Mutations in a minibinder against a DUF3368 domain-containing protein

The target is a DUF3368 domain-containing protein from Haloarculaceae.

Target sequence: MPEGAVVADSTVLIFLGKLRRLDWLRAAYEPVLIPTRVYEEVVVNGKELGARDAVLVENAIDDGWVEVHEIDPWKAIQKYDLEAGETEVLSLALAREHDEVLVDEESVRDVARLHDLRPRGTLYFLFRAVRDGEITFDEFLELLETLLEEGFYLDEAVYLEAIRKARQLAAEHE

Starting binder: MTLREEFRAEVEYYISKNPKMRKPGERLLRVYNELANYLKDDARASRYAFKFFRRMLEKRAKEAQ

Here is the predicted structure of the unmutated complex.
């Protein structure tokens, strides 16, 4: 059973779409809420660029498990000088009184933590799949390389920690 | 000579000929050594380390534009 509703930022949708693993998002949360600005970034702009992940996210909206919501950005969040879509994501998550929010960018994750939101990134879904025995450690490595080839950014410390953690999670199914 | 020792020697030799690459080369060696420990496969570790290093350099080149 999904954990319930969550608000997602653009990069989580884009990269799970590029992995063809939007099913992991749906399995973890339902519905997934996105602010209007995120819809514009992922679907409208993405389709203009010919991105396949844009079509997959549009289909998720048409299917009803991703929902587009309008939100006026909160002054409490605007002060951090984040991207407009990121400000809307955090504002919406707080307005809905969620415990979690789906964001990748480190500054956005820091602000989320300051406001008692638990940030979850794209890698969380890969770790979840390993933990649940859905993918092996080798499959994790292949998916991680795909993310990096598609432009997902990790500094070296996070890259190494991700591999160590995935190895540990995979060993729990041995 | 082990693959790990051979990889180190090649990187150190390259740095000796290109001193400005000292810091990037040290990062490459650090990534390689950590991957070798996690993968338990030195050959895979070198391939992944090199791919990560190349992507890092490409990102920096783009940001400099």
């Amino acid at each position: 059973m999904p954990e319930g509703a969550v608000v997602a930022d653009s990069t989580v949708l884009i990269f799970l779409g590029k992995l063809r693993r939007l099913d992991w998002l749906r399995a973890a949360y339902e519905p997934v809420l996105i602010p209007t600005r995120v819809y514009e970034e992922v679907v409208v702009n993405g389709k203009e660029l010919g991105a396949r992940d844009a079509v997959l996210v549009e289909n998720a909206i048409d299917d009803g498990w991703v929902e587009v919501h309008e939100i006026d950005p909160w002054k409490a969040i605007q002060k951090y000088d984040l991207e407009a879509g990121e400000t809307e994501v955090l504002s919406l998550a707080l307005a809905r009184e969620h415990d979690e929010v789906l964001v990748d960018e480190e500054s956005v994750r820091d602000v989320a933590r300051l406001h008692d939101l638990r940030p979850r990134g794209t890698l969380y879904f890969l770790f979840r799949a390993v933990r649940d025995g859905e993918i092996t450690f080798d499959e994790f490595l292949e998916l991680l390389e795909t993310l990096l080839e598609e432009g997902f950014y990790l500094d070296e410390a996070v890259y190494l920690e991700a591999i160590r953690k995935a190895r540990q999670l995979a060993a729990e199914h041995e | 000579m082990t693959l790990r020792e051979e990889f180190r020697a090649e990187v150190e030799y390259y740095i000796s000929k290109n001193p400005k690459m000292r810091k990037p080369g040290e990062r490459l060696l650090r990534v390689y050594n950590e991957l070798a420990n996690y993968l338990k496969d030195d050959a895979r570790a070198s391939r992944y380390a090199f791919k990560f290093f190349r992507r890092m350099l490409e990102k920096r080149a783009k940001e400099a534009q």

All structures and effects described here are model-based predictions, and none has been tested experimentally.

Upon L35M/F52L, in binder helices 2 and 3, the complex is predicted to form far less readily. Leu35 originally rests against target Tyr159 and Leu160, and Phe52 against target Glu156 and Tyr159. The mutant cannot be placed reliably, so neither mutation can be singled out.

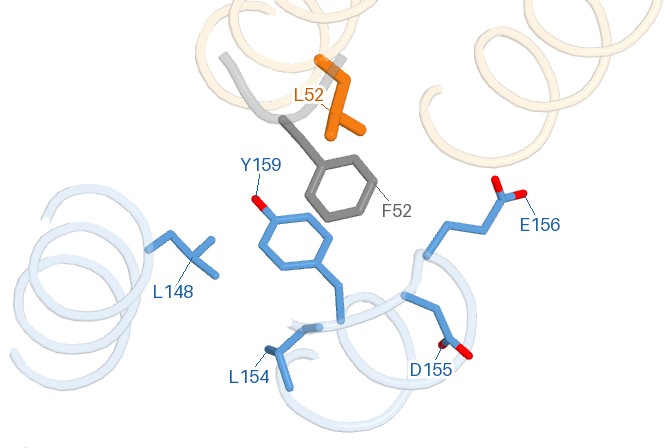
F52L overlaid on the earlier pose near target Leu148, Glu156 and Tyr159, with the old side chain gray, the new orange and target residues blue. These views use one predicted model apiece and draw its polar contacts as dashes; the discussion ignores those that don't recur across predictions.

Mutant V31L/S46A shows greatly enhanced predicted binding. In helix 2, Val31 meets target Glu156, whereas the longer Leu31 reaches target Tyr159 and Leu160, plausibly burying more hydrophobic surface. Position 46, in helix 3, makes no lasting contact either way, although the mutations are not tested separately. Both are carried forward in the current lead.

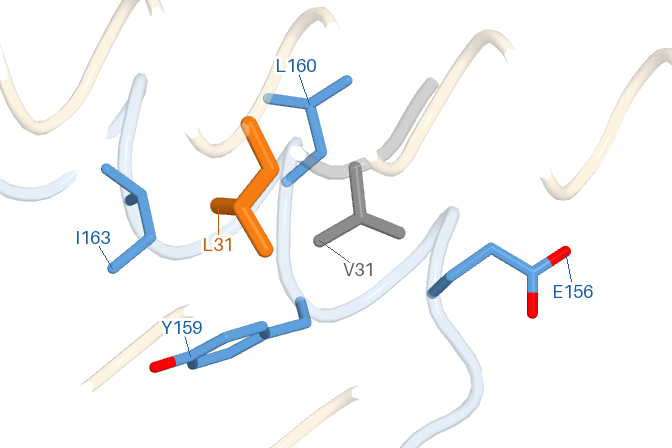
V31L beside target Glu156, Tyr159, Leu160 and Ile163.

The R60K variant, set against the current lead, is predicted to be a much weaker binder. Arg60, in helix 3, only grazes target Glu156, and Lys60 has no stable partner. That small change hardly explains the outcome, though packing is also lost elsewhere, including binder Leu35 against target Leu141.

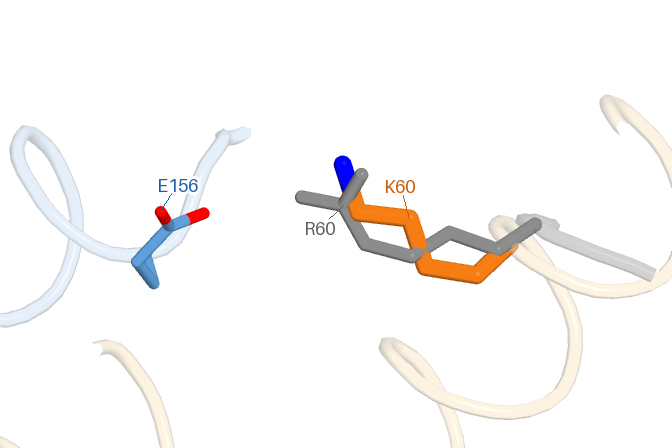
R60K beside target Glu156.

Upon R27K/E34D, both in helix 2, the modelled complex forms far less readily, with no dependable pose. In the current lead, Arg27 forms a salt bridge with target Glu156, and Glu34 with target Arg164. Both charges are retained, suggesting that reach or shape matters at one or both sites.

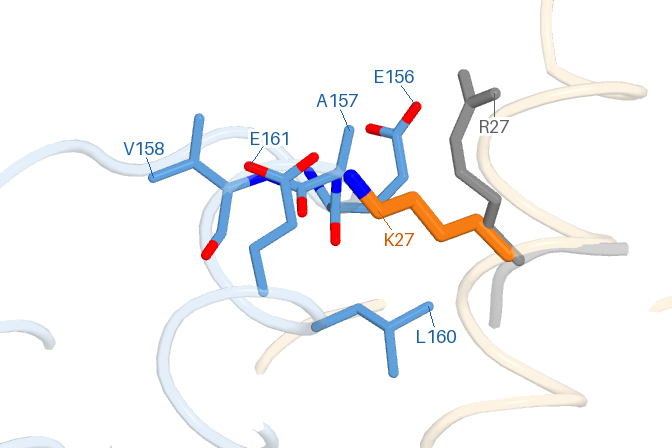
R27K overlaid on the earlier pose near target Glu156, Ala157 and Leu160.

For mutant L28F, predicted binding is sharply diminished. Leu28, in helix 2, lies against target Glu156, and with phenylalanine the binding mode becomes uncertain. The rigid ring may be too bulky here.

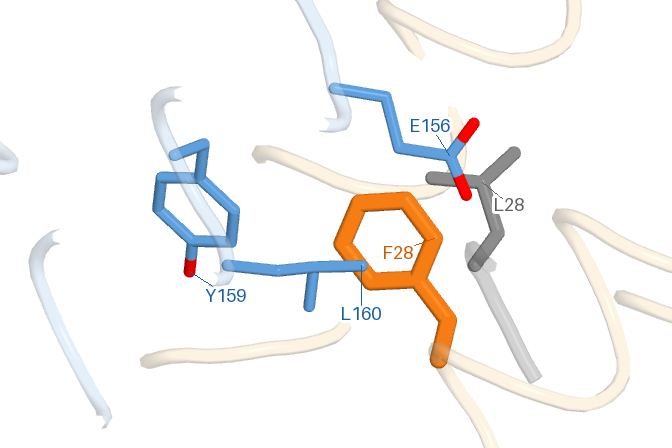
L28F near target Glu156, Tyr159 and Leu160.

The Y38S variant is expected to bind more weakly than the current lead. From helix 2, Tyr38 covers target Phe137, Ile163 and Arg167, while Ser38 retains only Phe137. Removing the broad aromatic ring probably leaves this patch underfilled.

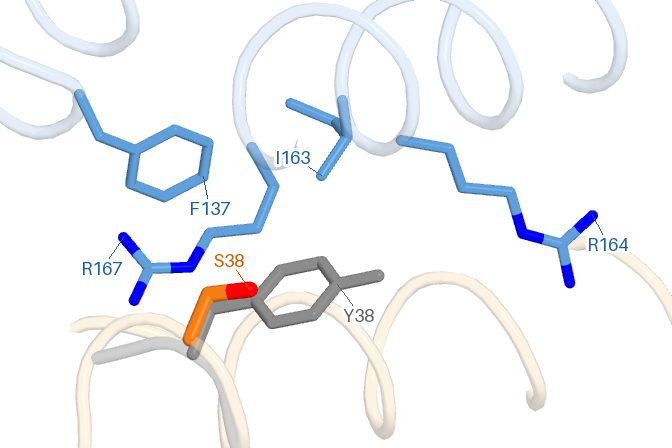
Y38S near target Phe137, Ile163, Arg164 and Arg167.

With E34G/L39V in helix 2, complex formation is predicted to be much less favorable. Gly34 gives up the salt bridge to target Arg164 and merely brushes target Leu160. The shorter Val39 keeps target Leu141 but loses Phe137. Either loss could contribute, as could glycine's tendency to destabilize helices.

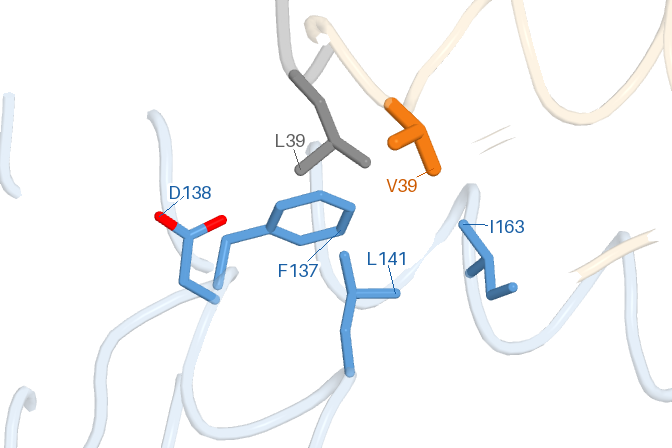
L39V near target Phe137, Leu141 and Ile163.

Mutant R27K/R30K, also in helix 2, has strongly diminished binding in the model. Lys27 keeps the salt bridge to target Glu156 but not the packing against Glu156 and Ala157. Lys30 avoids the like-charge approach of Arg30 to target Arg164, yet binder Glu34 loses its bridge to that residue. The lost contacts apparently outweigh any relief from repulsion.

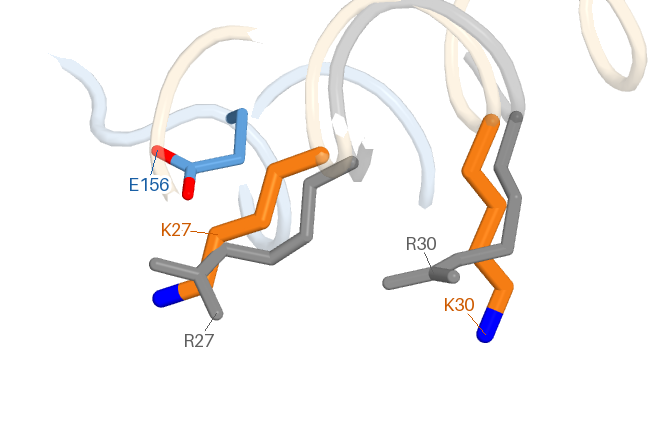
R27K/R30K near target Glu156, with the old binder overlaid on the new pose.

Relative to the current lead, the R44Q variant is a far weaker predicted binder. Arg44, in helix 3, pairs with target Asp138, whereas neutral Gln44 finds no steady partner. No other contact changes stand out, which points to the importance of this salt bridge.

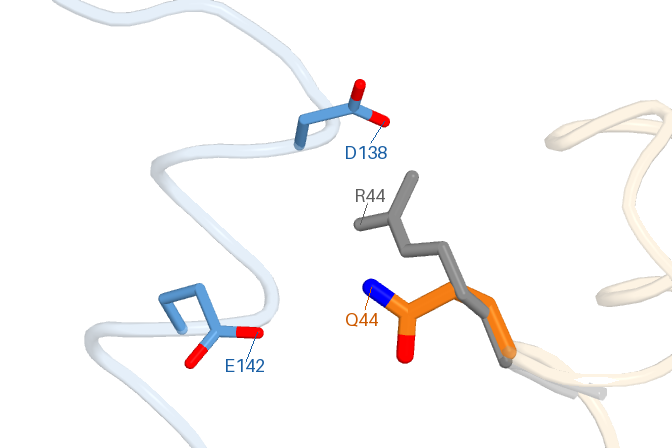
R44Q near target Asp138 and Glu142.

Upon L28R, the complex is computed to form much less readily. Arg28 keeps leucine's packing against target Glu156 and adds a salt bridge, but binder Arg27 loses its own bridge and packing there. The arginines may compete for the same carboxylate. Like phenylalanine, arginine may also be too large for this site.

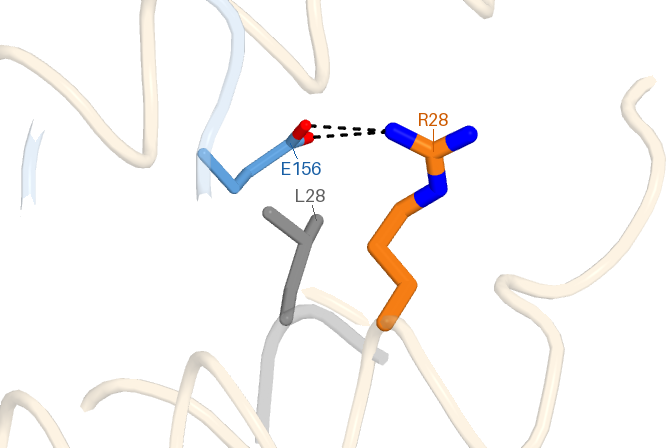
L28R near target Glu156, with the old binder overlaid on the new pose.

In mutant L31V/K59R, predicted binding is greatly diminished. Val31 only skims target Glu156 and Leu160, giving up leucine's packing on Tyr159 and Leu160. In helix 3, Arg59 lies against target Tyr153 as Lys59 does. The reversion at position 31 is thus the likelier cause, although it is not isolated.

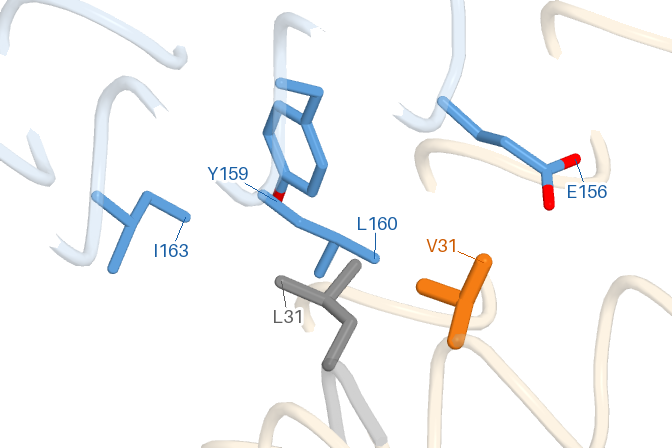
L31V beside target Glu156, Tyr159, Leu160 and Ile163.

The L35M variant is modelled as a much weaker binder than the current lead. Leu35 now sits against target Leu141 and Ile163, and methionine yields no reliable complex. Both residues are hydrophobic, so the site appears to prefer leucine's compact, branched shape.

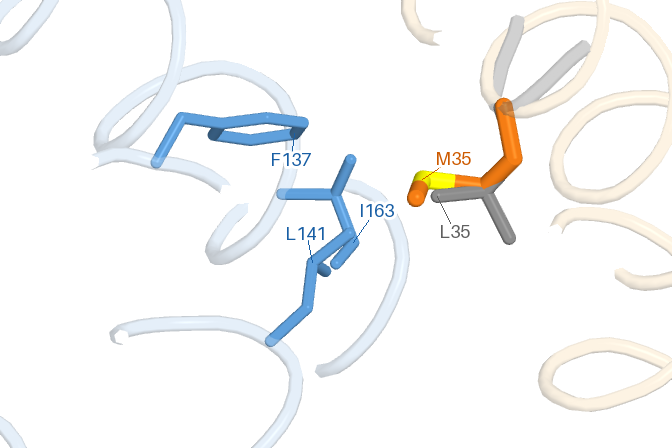
L35M overlaid on the earlier pose near target Phe137, Leu141 and Ile163.

Upon Y38L, the predicted complex forms far less readily. Leu38 trades tyrosine's packing on target Phe137, Ile163 and Arg167 for contact with Arg164 and a backbone hydrogen bond with Arg167. This again suggests a need for the ring, though the contacts do not clearly explain why leucine costs more than serine.

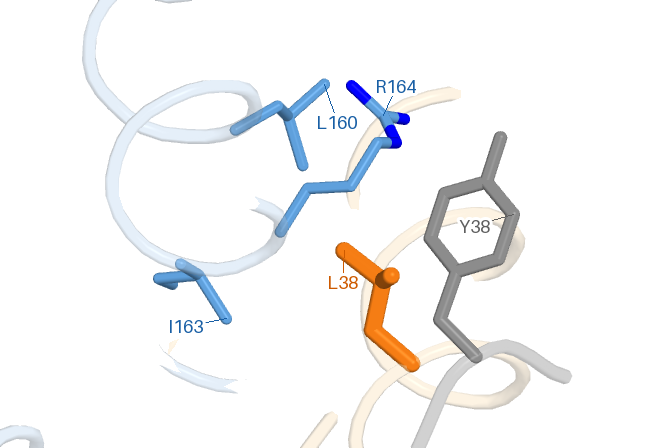
Y38L near target Leu160, Ile163 and Arg164, with the old binder overlaid on the new pose.

Mutant Y48F shows severely diminished predicted binding and no trustworthy pose. Tyr48, in helix 3, lies along target Leu141, Glu142 and Glu145 and hydrogen bonds to Glu142. Phenylalanine lacks only the hydroxyl, implying that this acidic patch needs a polar partner.

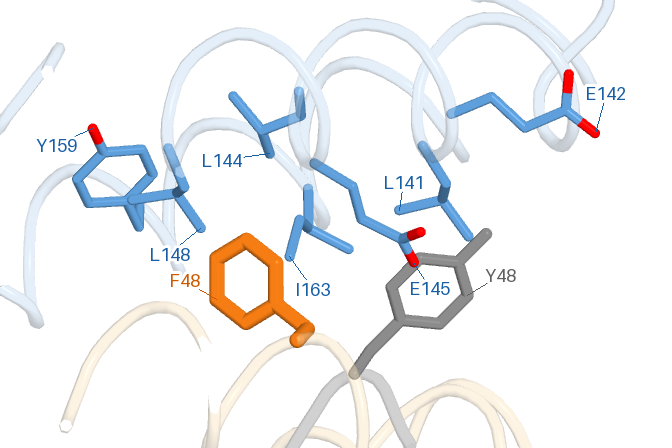
Y48F near target Leu141, Glu142, Glu145 and Tyr159.

The L35F/L39K variant is expected to bind far more weakly than the current lead, and its pose shifts. Phe35 keeps target Ile163 but exchanges Leu141 for Leu160. Lys39 abandons leucine's packing on target Phe137 and Leu141 and approaches the positively charged target Arg167. Altered shape and charge repulsion may both contribute.

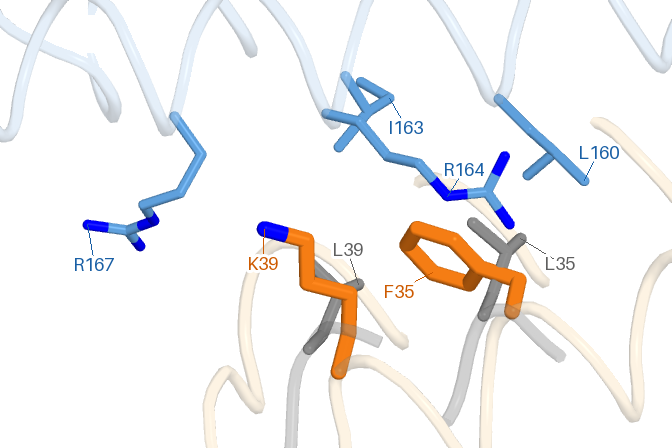
L35F/L39K near target Leu160, Ile163 and Arg167, with the old binder overlaid on the new pose.

With E34Y/F52K, the complex is predicted to form much less readily, and its arrangement is unresolved. Tyrosine cannot reproduce the salt bridge from Glu34 to target Arg164, and lysine lacks the flat face that Phe52 presents to target Leu154, Asp155, Glu156 and Tyr159. Either change could be responsible.

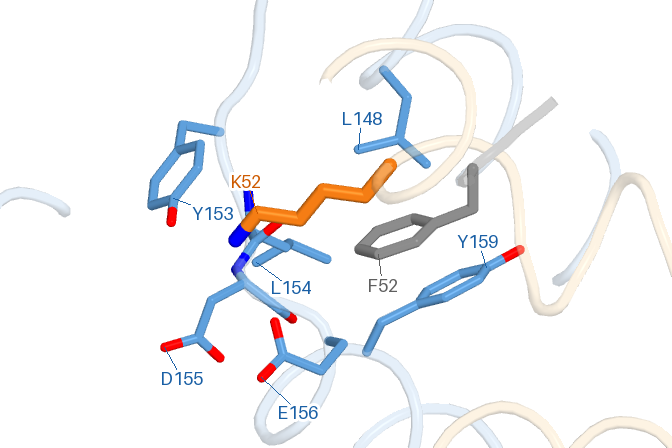
F52K overlaid on the earlier pose near target Leu154, Asp155, Glu156 and Tyr159.

For mutant Y48K, predicted binding is enhanced. Lys48 retains packing on target Leu141 and replaces tyrosine's hydrogen bond with salt bridges to target Glu142 and Glu145. Its aliphatic stem and charged tip seem well matched to a leucine bordered by acids. The pose shifts, bringing binder Leu31 onto target Glu156 and Ala157. Y48K joins V31L/S46A in the current lead.

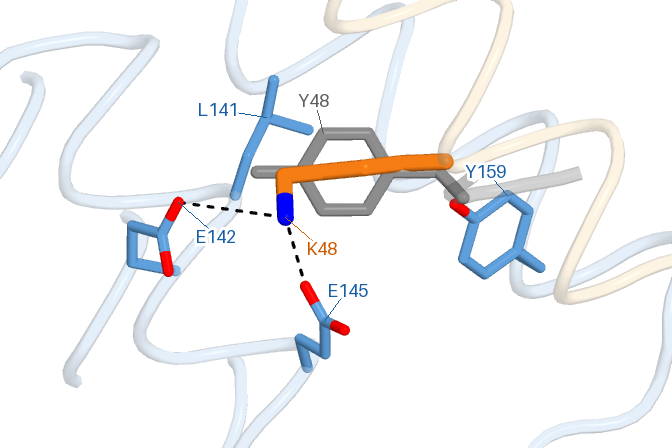
Y48K near target Leu141, Glu142, Glu145 and Tyr159.

The L39H/R60H variant, compared with this lead, is a much weaker predicted binder. His39 swaps leucine's packing on target Ile163 for a hydrogen bond to target Arg167. Arg60 now hydrogen bonds to target Tyr153 and forms salt bridges with target Asp155 and Glu156, while His60 makes only a hydrogen bond to Glu156. Shorter and mostly neutral, histidine is probably a poor substitute there, though the two effects are not separated.

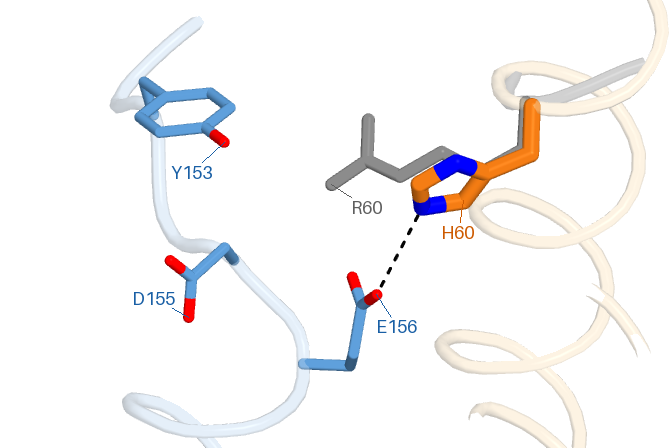
R60H near target Tyr153, Asp155 and Glu156.

The best design overall carries V31L/S46A/Y48K. It is predicted to bind far better than the starting binder, through a confidently modelled interface.

Final binder: MTLREEFRAEVEYYISKNPKMRKPGERLLRLYNELANYLKDDARAARKAFKFFRRMLEKRAKEAQ

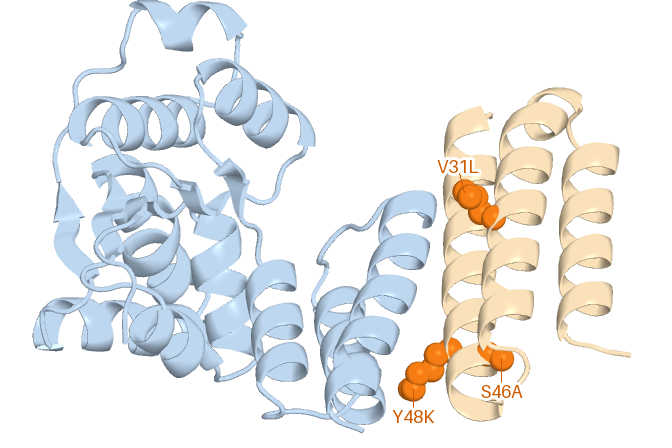
The final complex, with the target pale blue, the binder pale orange and side chains differing from the start as orange spheres.

The predictions favor a closely fitted hydrophobic center, with leucines at binder positions 31, 35 and 39 covering target Tyr159, Leu160 and Ile163. Beside them, Tyr38 lies against target Arg164 and Arg167, and Phe52 against target Leu148, Leu154 and Tyr159. Around this center they favor complementary charges: binder Arg44 and Lys48 for target Asp138, Glu142 and Glu145, binder Arg27 and Arg60 for target Asp155 and Glu156, and binder Glu34 for target Arg164. The preferences at 27, 31, 34, 39 and 52 rest on paired mutations and are less certain.

The predictions disfavor larger residues at binder position 28, methionine at 35, serine or leucine at 38, loss of charge at 44, a purely nonpolar ring at 48 and lysine at 60. Even conservative substitutions can be costly, and a new salt bridge appears to be a poor trade when it displaces an existing one.